# Mutating a nanobody against a Saprospira DUF7793 protein

The target is a DUF7793 domain-containing protein from Saprospira: MEKQNYIKTPIAKAWPIAPGIIRVVYDEVITNPDDVHAHIDQLRQTFGEGLWLLSDLRQMKKTNQEVRSALSSGKIVAVGAAVIMGNGLSKIIGNLFLKFSKPKITTRIFTDEEKAIEWLKEQVVK

The starting nanobody, numbered sequentially along its chain, is: EVQLVESGGGLVQAGGFLRLSCELRGSTISDYGMAWFRQAPGKEREFVAGMLKNPLYAEFVKGRFTISRDNAKSTVYLQMSSLKPEDTAIYFCARGSRRIVSKIPEWYDYWGRGTQVTVSS

Here is the predicted structure of the unmutated complex.
């Protein structure tokens, strides 16, 4: 029976789902950039570097520019991310996220979790 | 075939020094994460240090060990200082999957046979 490392950070729950891929499920409200810096450090110390993220933003309702800027500093931990947005409003929120965040790492938006994982597995072996 | 060969282990008194080496044969370490793990009797294998571009250390290291790599020689090193009896373990070298350095042992494709480090009090 396999056990997975599972952590809670100030802004998310995170666990490995495949070699080199970490699922990150973000909290509903994330407004303190110090919490983001602690989160990034905790991911690095727990899982390592050169990771690909399955970033689940479906629960997120409130954030700000300081948090988005702090998240972009995560390139030490991650080389790329698949971002899962919810249905309905996800197109609008996804476009705003990309436009305002200008991510420093390879980033692609999905609404289908299995397709996101498939894409990540292709990226990790490159 | 890819093989990792560790050396440099031995018996040392507390406070002493050792330098571990790990040579990769049959491939390159360039662009791969390299790591040292250790396993004491009755315990799970645990991460000690890893390196892709920057070193990553387990918290118990507390500045006592330094990982380095020489890509031209396909070799990674672990300089160990201020050794404690708690550091007694078999030390294993591992190569990661591409550009990944992880504390998760299951994410490493190749492992050496290990080298014994014994620290007497």
């Amino acid at each position: 029976m396999e056990k997975q490392n599972y952590i809670k950070t100030p802004i998310a729950k995170a666990w490995p789902i495949a070699p080199g891929i970490i699922r990150v499920v973000y909290d509903e409200v994330i407004t303190n950039p110090d919490d983001v810096h602690a989160h990034i450090d905790q991911l690095r110390q727990t899982f390592g570097e050169g990771l690909w993220l399955l970033s689940d933003l479906r629960q997120m309702k409130k954030t700000n520019q300081e948090v988005r800027s702090a998240l972009s500093s995560g390139k030490i931990v991650a080389v790329g991310a698949a971002v899962i947005m919810g249905n309905g409003l996800s197109k609008i929120i996804g476009n705003l996220f990309l436009k305002f965040s200008k991510p420093k790492i390879t980033t692609r938006i999905f609404t289908d979790e299995e397709k996101a994982i498939e894409w990540l597995k292709e990226q990790v072996v490159k | 075939e890819v093989q990792l060969v560790e050396s440099g282990g031995g018996l040392v008194q507390a406070g002493g020094f050792l330098r571990l080496s790990c040579e990769l044969r049959g491939s390159t370490i360039s662009d791969y994460g390299m790591a040292w793990f250790r396993q004491a009797p009755g315990k799970e294998r645990e991460f000690v240090a890893g390196m892709l571009k920057n070193p990553l250390y387990a918290e118990f290291v507390k500045g006592r060990f330094t990982i380095s790599r020489d890509n031209a020689k396909s070799t990674v090193y672990l300089q160990m200082s201020s050794l404690k009896p708690e550091d007694t373990a078999i030390y294993f070298c591992a190569r990661g999957s591409r550009r990944i350095v992880s504390k998760i042992p299951e994410w490493y494709d190749y492992w050496g046979r290990g080298t014994q480090v014994t620290v007497s009090s």

All structures and binding outcomes here are computed predictions, not measurements.

1. The first variant changes R to K at position 98 and S to E at position 102, both in CDR3, and is predicted to impair binding. In the starting design, R98 and S102 hydrogen-bond to the backbone of target V125 and F47, respectively. The variant has no reliable bound structure and neither mutation can be singled out. The starting design remains the reference, the best design so far.

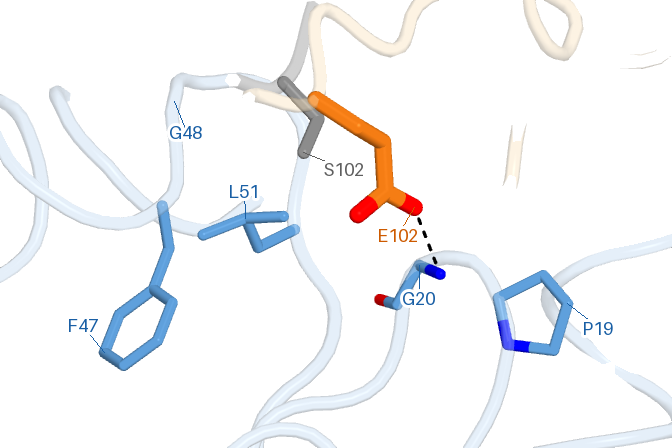
S to E at position 102 (old side chain gray, new orange), with target P19, G20, F47, G48 and L51 in blue. Dashes in these pictures mark polar contacts in a single prediction; some don't hold up in repeat predictions, and the text doesn't count them.

2. Pairing V to H at position 101 with W to Y at position 107 is expected to hurt. In the reference, V101 makes a backbone-to-backbone hydrogen bond with target E49, while W107 covers a largely nonpolar target patch of P16, A18, P19, G20, I22 and L51. The variant cannot be placed with confidence, and both mutations are dropped.

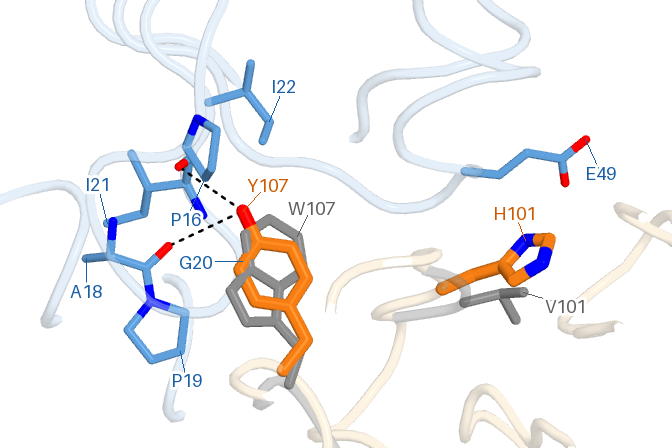
V to H at position 101 and W to Y at position 107, with target P16, P19, I22 and E49.

3. V to M at position 101 is predicted to improve binding. The backbone bond to target E49 survives, and methionine also packs against that residue. Its longer, flexible side chain probably reaches surface that valine cannot. This variant becomes the reference.

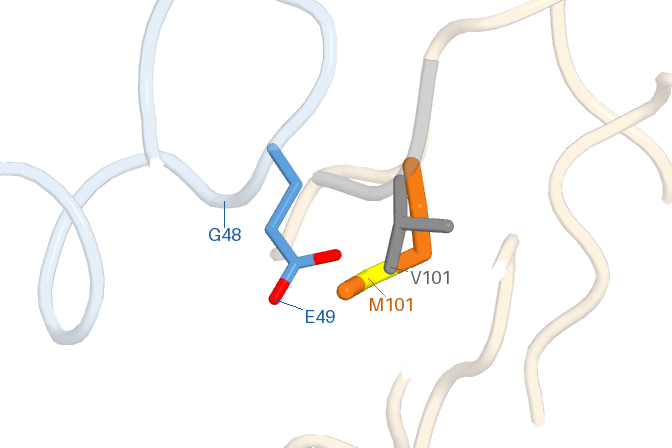
V to M at position 101, with target G48 and E49.

4. S to Y at position 102 is inferior by the score. Tyrosine gives up the bond to target F47, bonds to the backbone of target G20 and lies against P19, G20 and L51. Meanwhile, binder I100 shifts from target G20 to G50, and binder W107 loses target L51. The large ring seems to gain contacts at its neighbors' expense, so serine stays.

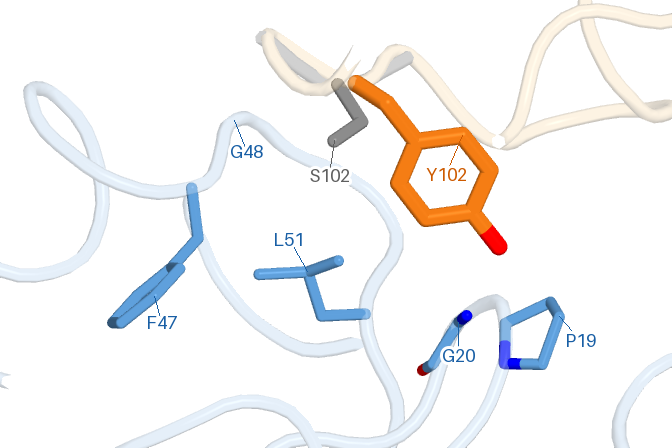
S to Y at position 102, with target P19, G20, F47 and L51.

5. E to T at position 106 is predicted to be neutral. Neither side chain touches the target consistently, which may explain why the charge at this CDR3 position matters little. The reference is unchanged.

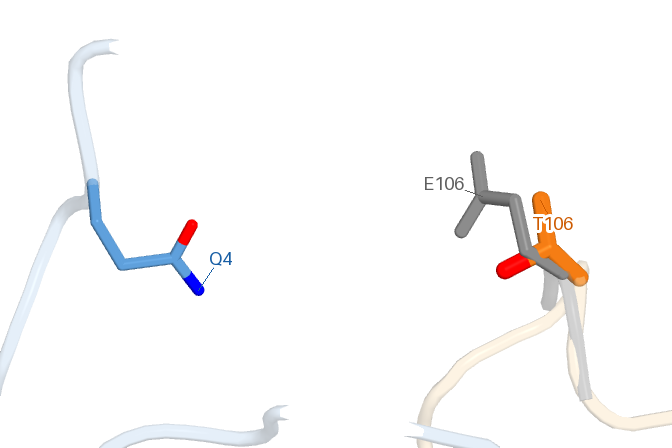
E to T at position 106, with target Q4.

6. In CDR2, L to I at position 56 is predicted to be deleterious. Leucine rests against target R44, and isoleucine adds G48 and E49, but binder W107 loses target L51. Branching closer to the backbone may nudge the nanobody into a poorer overall fit. Leucine is kept.

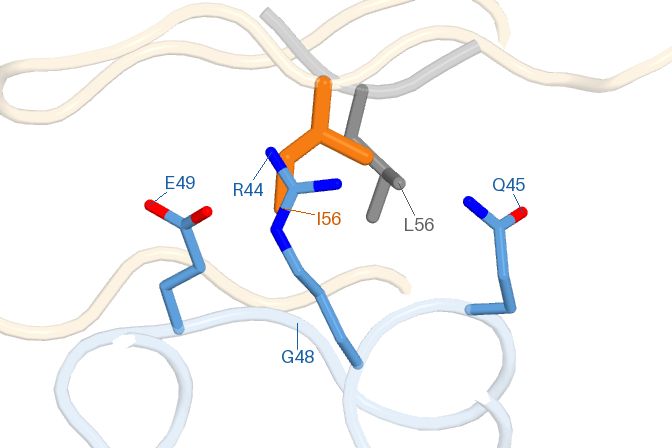
L to I at position 56, with target R44, Q45, G48 and E49.

7. Combining I to Y at position 104 with W to A at position 107 is expected to hurt badly. Both original residues touch target P16, and the variant yields no dependable complex. Removing the tryptophan ring from the nonpolar patch is a plausible cause, though the bulkier Y104 may contribute. Neither is adopted.

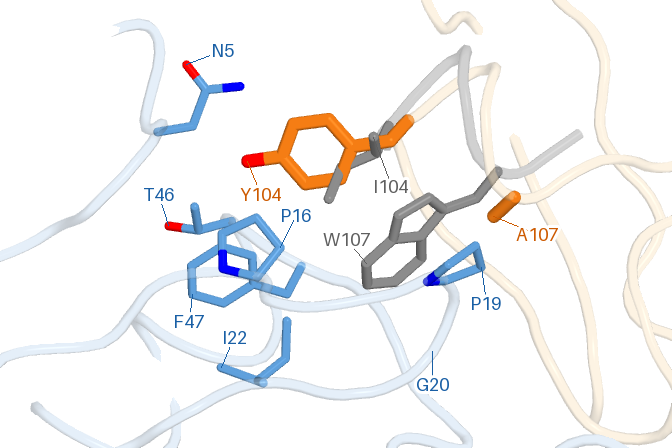
I to Y at position 104 and W to A at position 107, with target P16, P19, I22 and F47.

8. S to V at position 102 plus K to S at position 103 is far inferior by the score. The reference side chains hydrogen-bond to the backbone of target F47 and Q45, respectively, at the end of a helix. The variant's placement is uncertain, but valine lacks a hydroxyl and serine lacks lysine's reach, so both bonds may be lost. The reference stands.

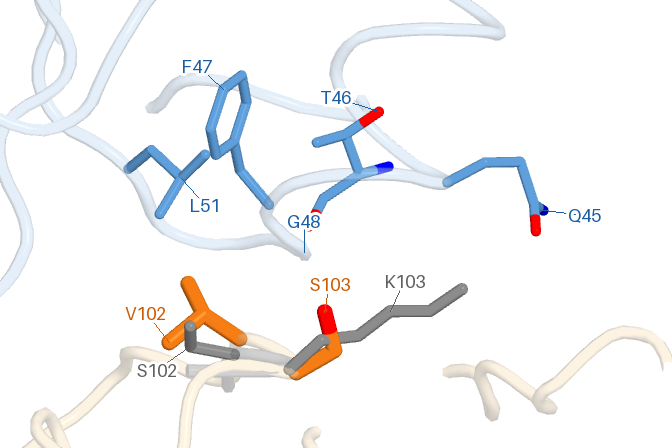
S to V at position 102 and K to S at position 103, overlaid on the reference pose, with target Q45, T46 and F47.

9. K to V at position 53 and P to E at position 55 are together expected to make little difference. K53 has no lasting target contact, and valine only grazes target E49. Position 55 bonds to target R44 through its own backbone, which it still does as glutamate. The pair is not carried forward.

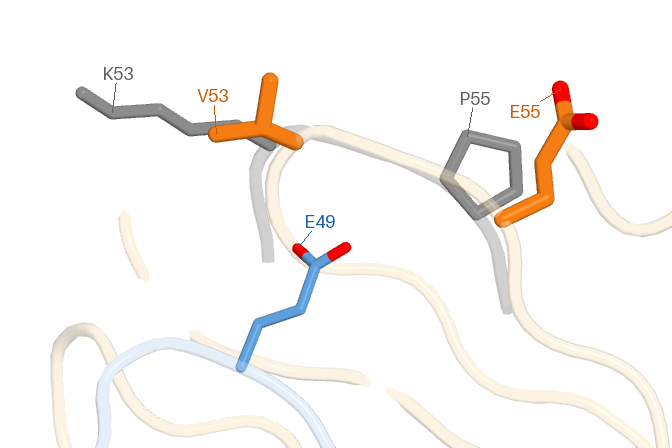
K to V at position 53 and P to E at position 55, with target E49.

10. On its own, W to Y at position 107 is predicted to impair binding severely. Tryptophan's broad contact with the nonpolar patch gives way to a complex that cannot be modelled reliably. An aromatic ring alone is apparently not enough: the patch seems to need the larger indole, and may accommodate tyrosine's hydroxyl poorly. W107 stays.

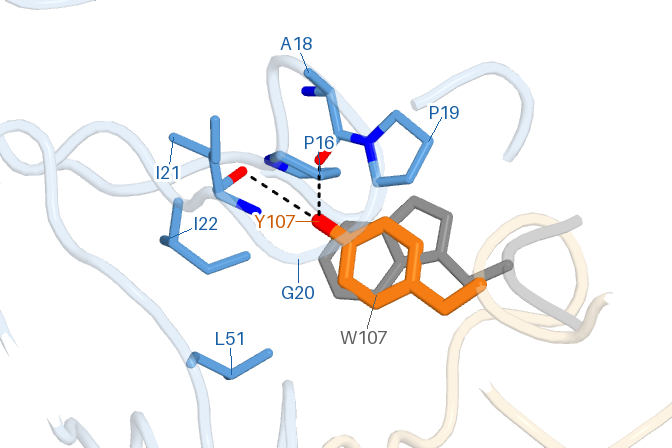
W to Y at position 107, with target P16, A18, P19, G20, I22 and L51.

11. L to P at position 56 with R to L at position 98 is predicted to be strongly deleterious. In the reference, L56 leans on target R44, and R98 now bonds to the backbone of target K126. No trustworthy structure emerges for the variant, which is discarded. Proline may distort CDR2, but its effect cannot be separated from that of L98.

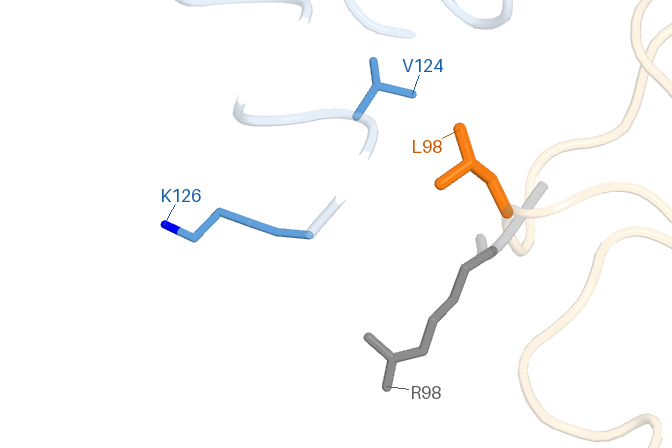
R to L at position 98, overlaid on the reference pose, with target V124 and K126.

12. M to H at position 101 is expected to hurt. Methionine both bonds to and packs against target E49, whereas histidine leaves the binding mode unresolved. Histidine has the same backbone groups, so its rigid, polar ring is the likely problem. Methionine is retained.

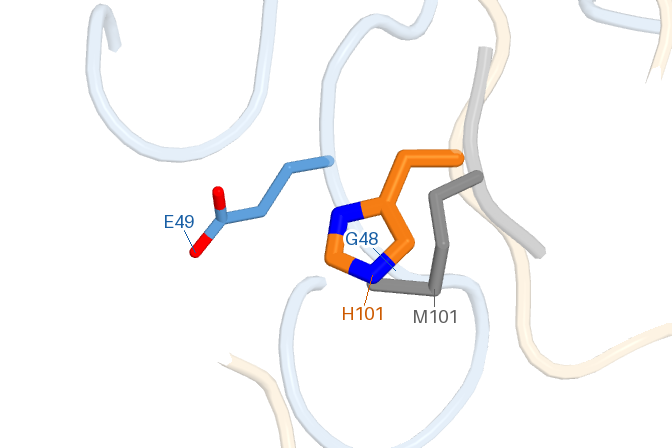
M to H at position 101, with target G48 and E49.

13. Changing L to N at position 52 and I to K at position 100 gives a far inferior variant by the score. In the reference, L52 brushes target G50 and I100 sits against target G20. The new contacts are uncertain, but polar replacements may be poorly suited to lying over these glycines, where they would have to shed water. Both are dropped.

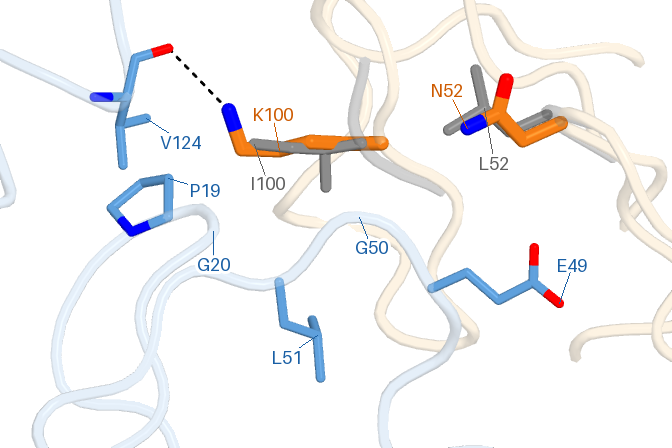
L to N at position 52 and I to K at position 100, with target P19, G20, E49 and G50.

14. L to S at position 52 together with I to V at position 104 is predicted to impair binding greatly. L52 lightly touches target G50 and I104 meets target P16, while the variant has no convincing placement. Both side chains shrink, though these modest contacts do not readily explain so large an effect. The reference holds.

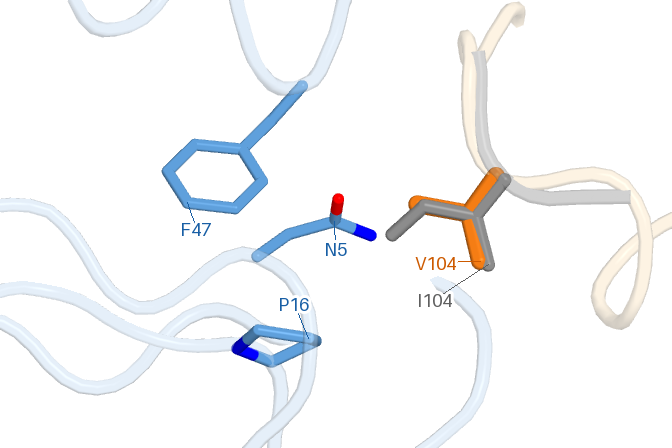
I to V at position 104, with target N5, P16 and F47.

15. E to N at position 106 is predicted to be neutral. As with threonine, the position makes no stable target contact. Binder I100 loses its contact with target G20 at no evident cost, and the reference keeps glutamate.

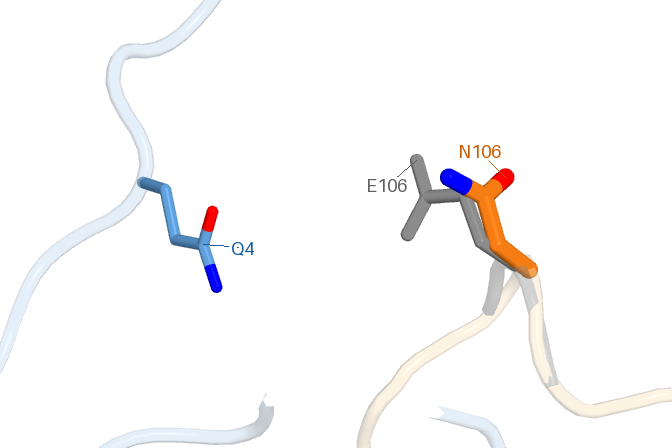
E to N at position 106, with target Q4.

16. P to E at position 55 with R to I at position 98 is predicted to be beneficial. Position 98 trades its hydrogen bond to target K126 for nonpolar packing against target P19, and E55 keeps the backbone bond to target R44. Target E49 also gains packing from binder L52 and hydrogen bonds from binder N54. E55 was part of a neutral pair in variant 9, which hints at a role for isoleucine without isolating it. Both mutations enter the reference.

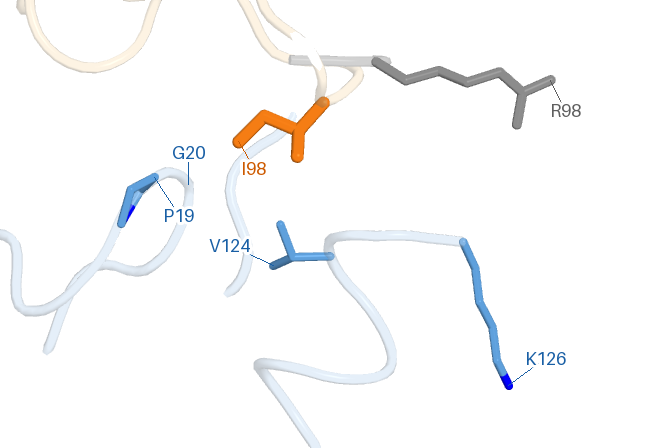
R to I at position 98, with target P19, G20, V124 and K126.

17. G to S at position 96 plus R to K at position 99 is expected to help. Position 96 has no persistent target contact before or after, and position 99 only skims target G50 and K126 either way. Binder I98, however, gains contact with target V125, suggesting an indirect effect on the shape of CDR3. Both mutations are kept.

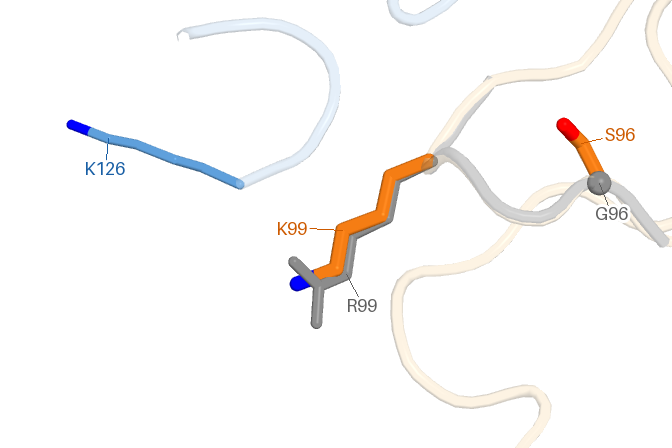
G to S at position 96 and R to K at position 99, with target K126.

Variant 17 is the best design overall, differing from the start at E55, S96, I98, K99 and M101. It is predicted to bind far better than the starting nanobody, with a confidently modelled interface. Its sequence is: EVQLVESGGGLVQAGGFLRLSCELRGSTISDYGMAWFRQAPGKEREFVAGMLKNELYAEFVKGRFTISRDNAKSTVYLQMSSLKPEDTAIYFCARSSIKIMSKIPEWYDYWGRGTQVTVSS

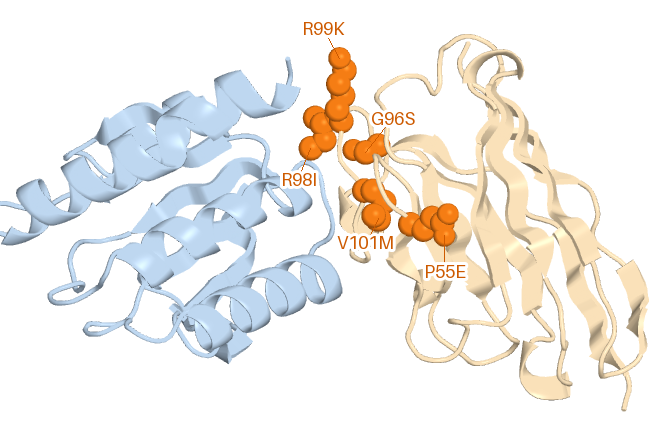
The final complex, with the target pale blue, the binder pale orange and side chains that differ from the start as orange spheres.

Against this target, the predictions favor tryptophan at binder position 107, spread over target P16, A18, P19, G20, I22 and L51. They also favor flexible methionine at 101 against target E49, which the best design further surrounds with its own L52, K53 and N54. That design places nonpolar isoleucines at 98, against target P19, V124 and V125, and at 100, against target G50. Along the target helix, a small serine at 102 and a long lysine at 103 bond to the backbone, while leucine at 56 packs on target Q45. Position 55 contributes through its backbone, and 106 tolerates both polar substitutes tried.

The predictions disfavor a smaller ring at 107, histidine at 101, bulky tyrosine at 102 and isoleucine at 56. Paired mutations also suggest caution with polar residues at 52 and 100, proline at 56 and replacements at 103 or 104. Extra contacts are not enough in themselves: both variants that gain some while separating binder W107 from target L51 are predicted to bind less well.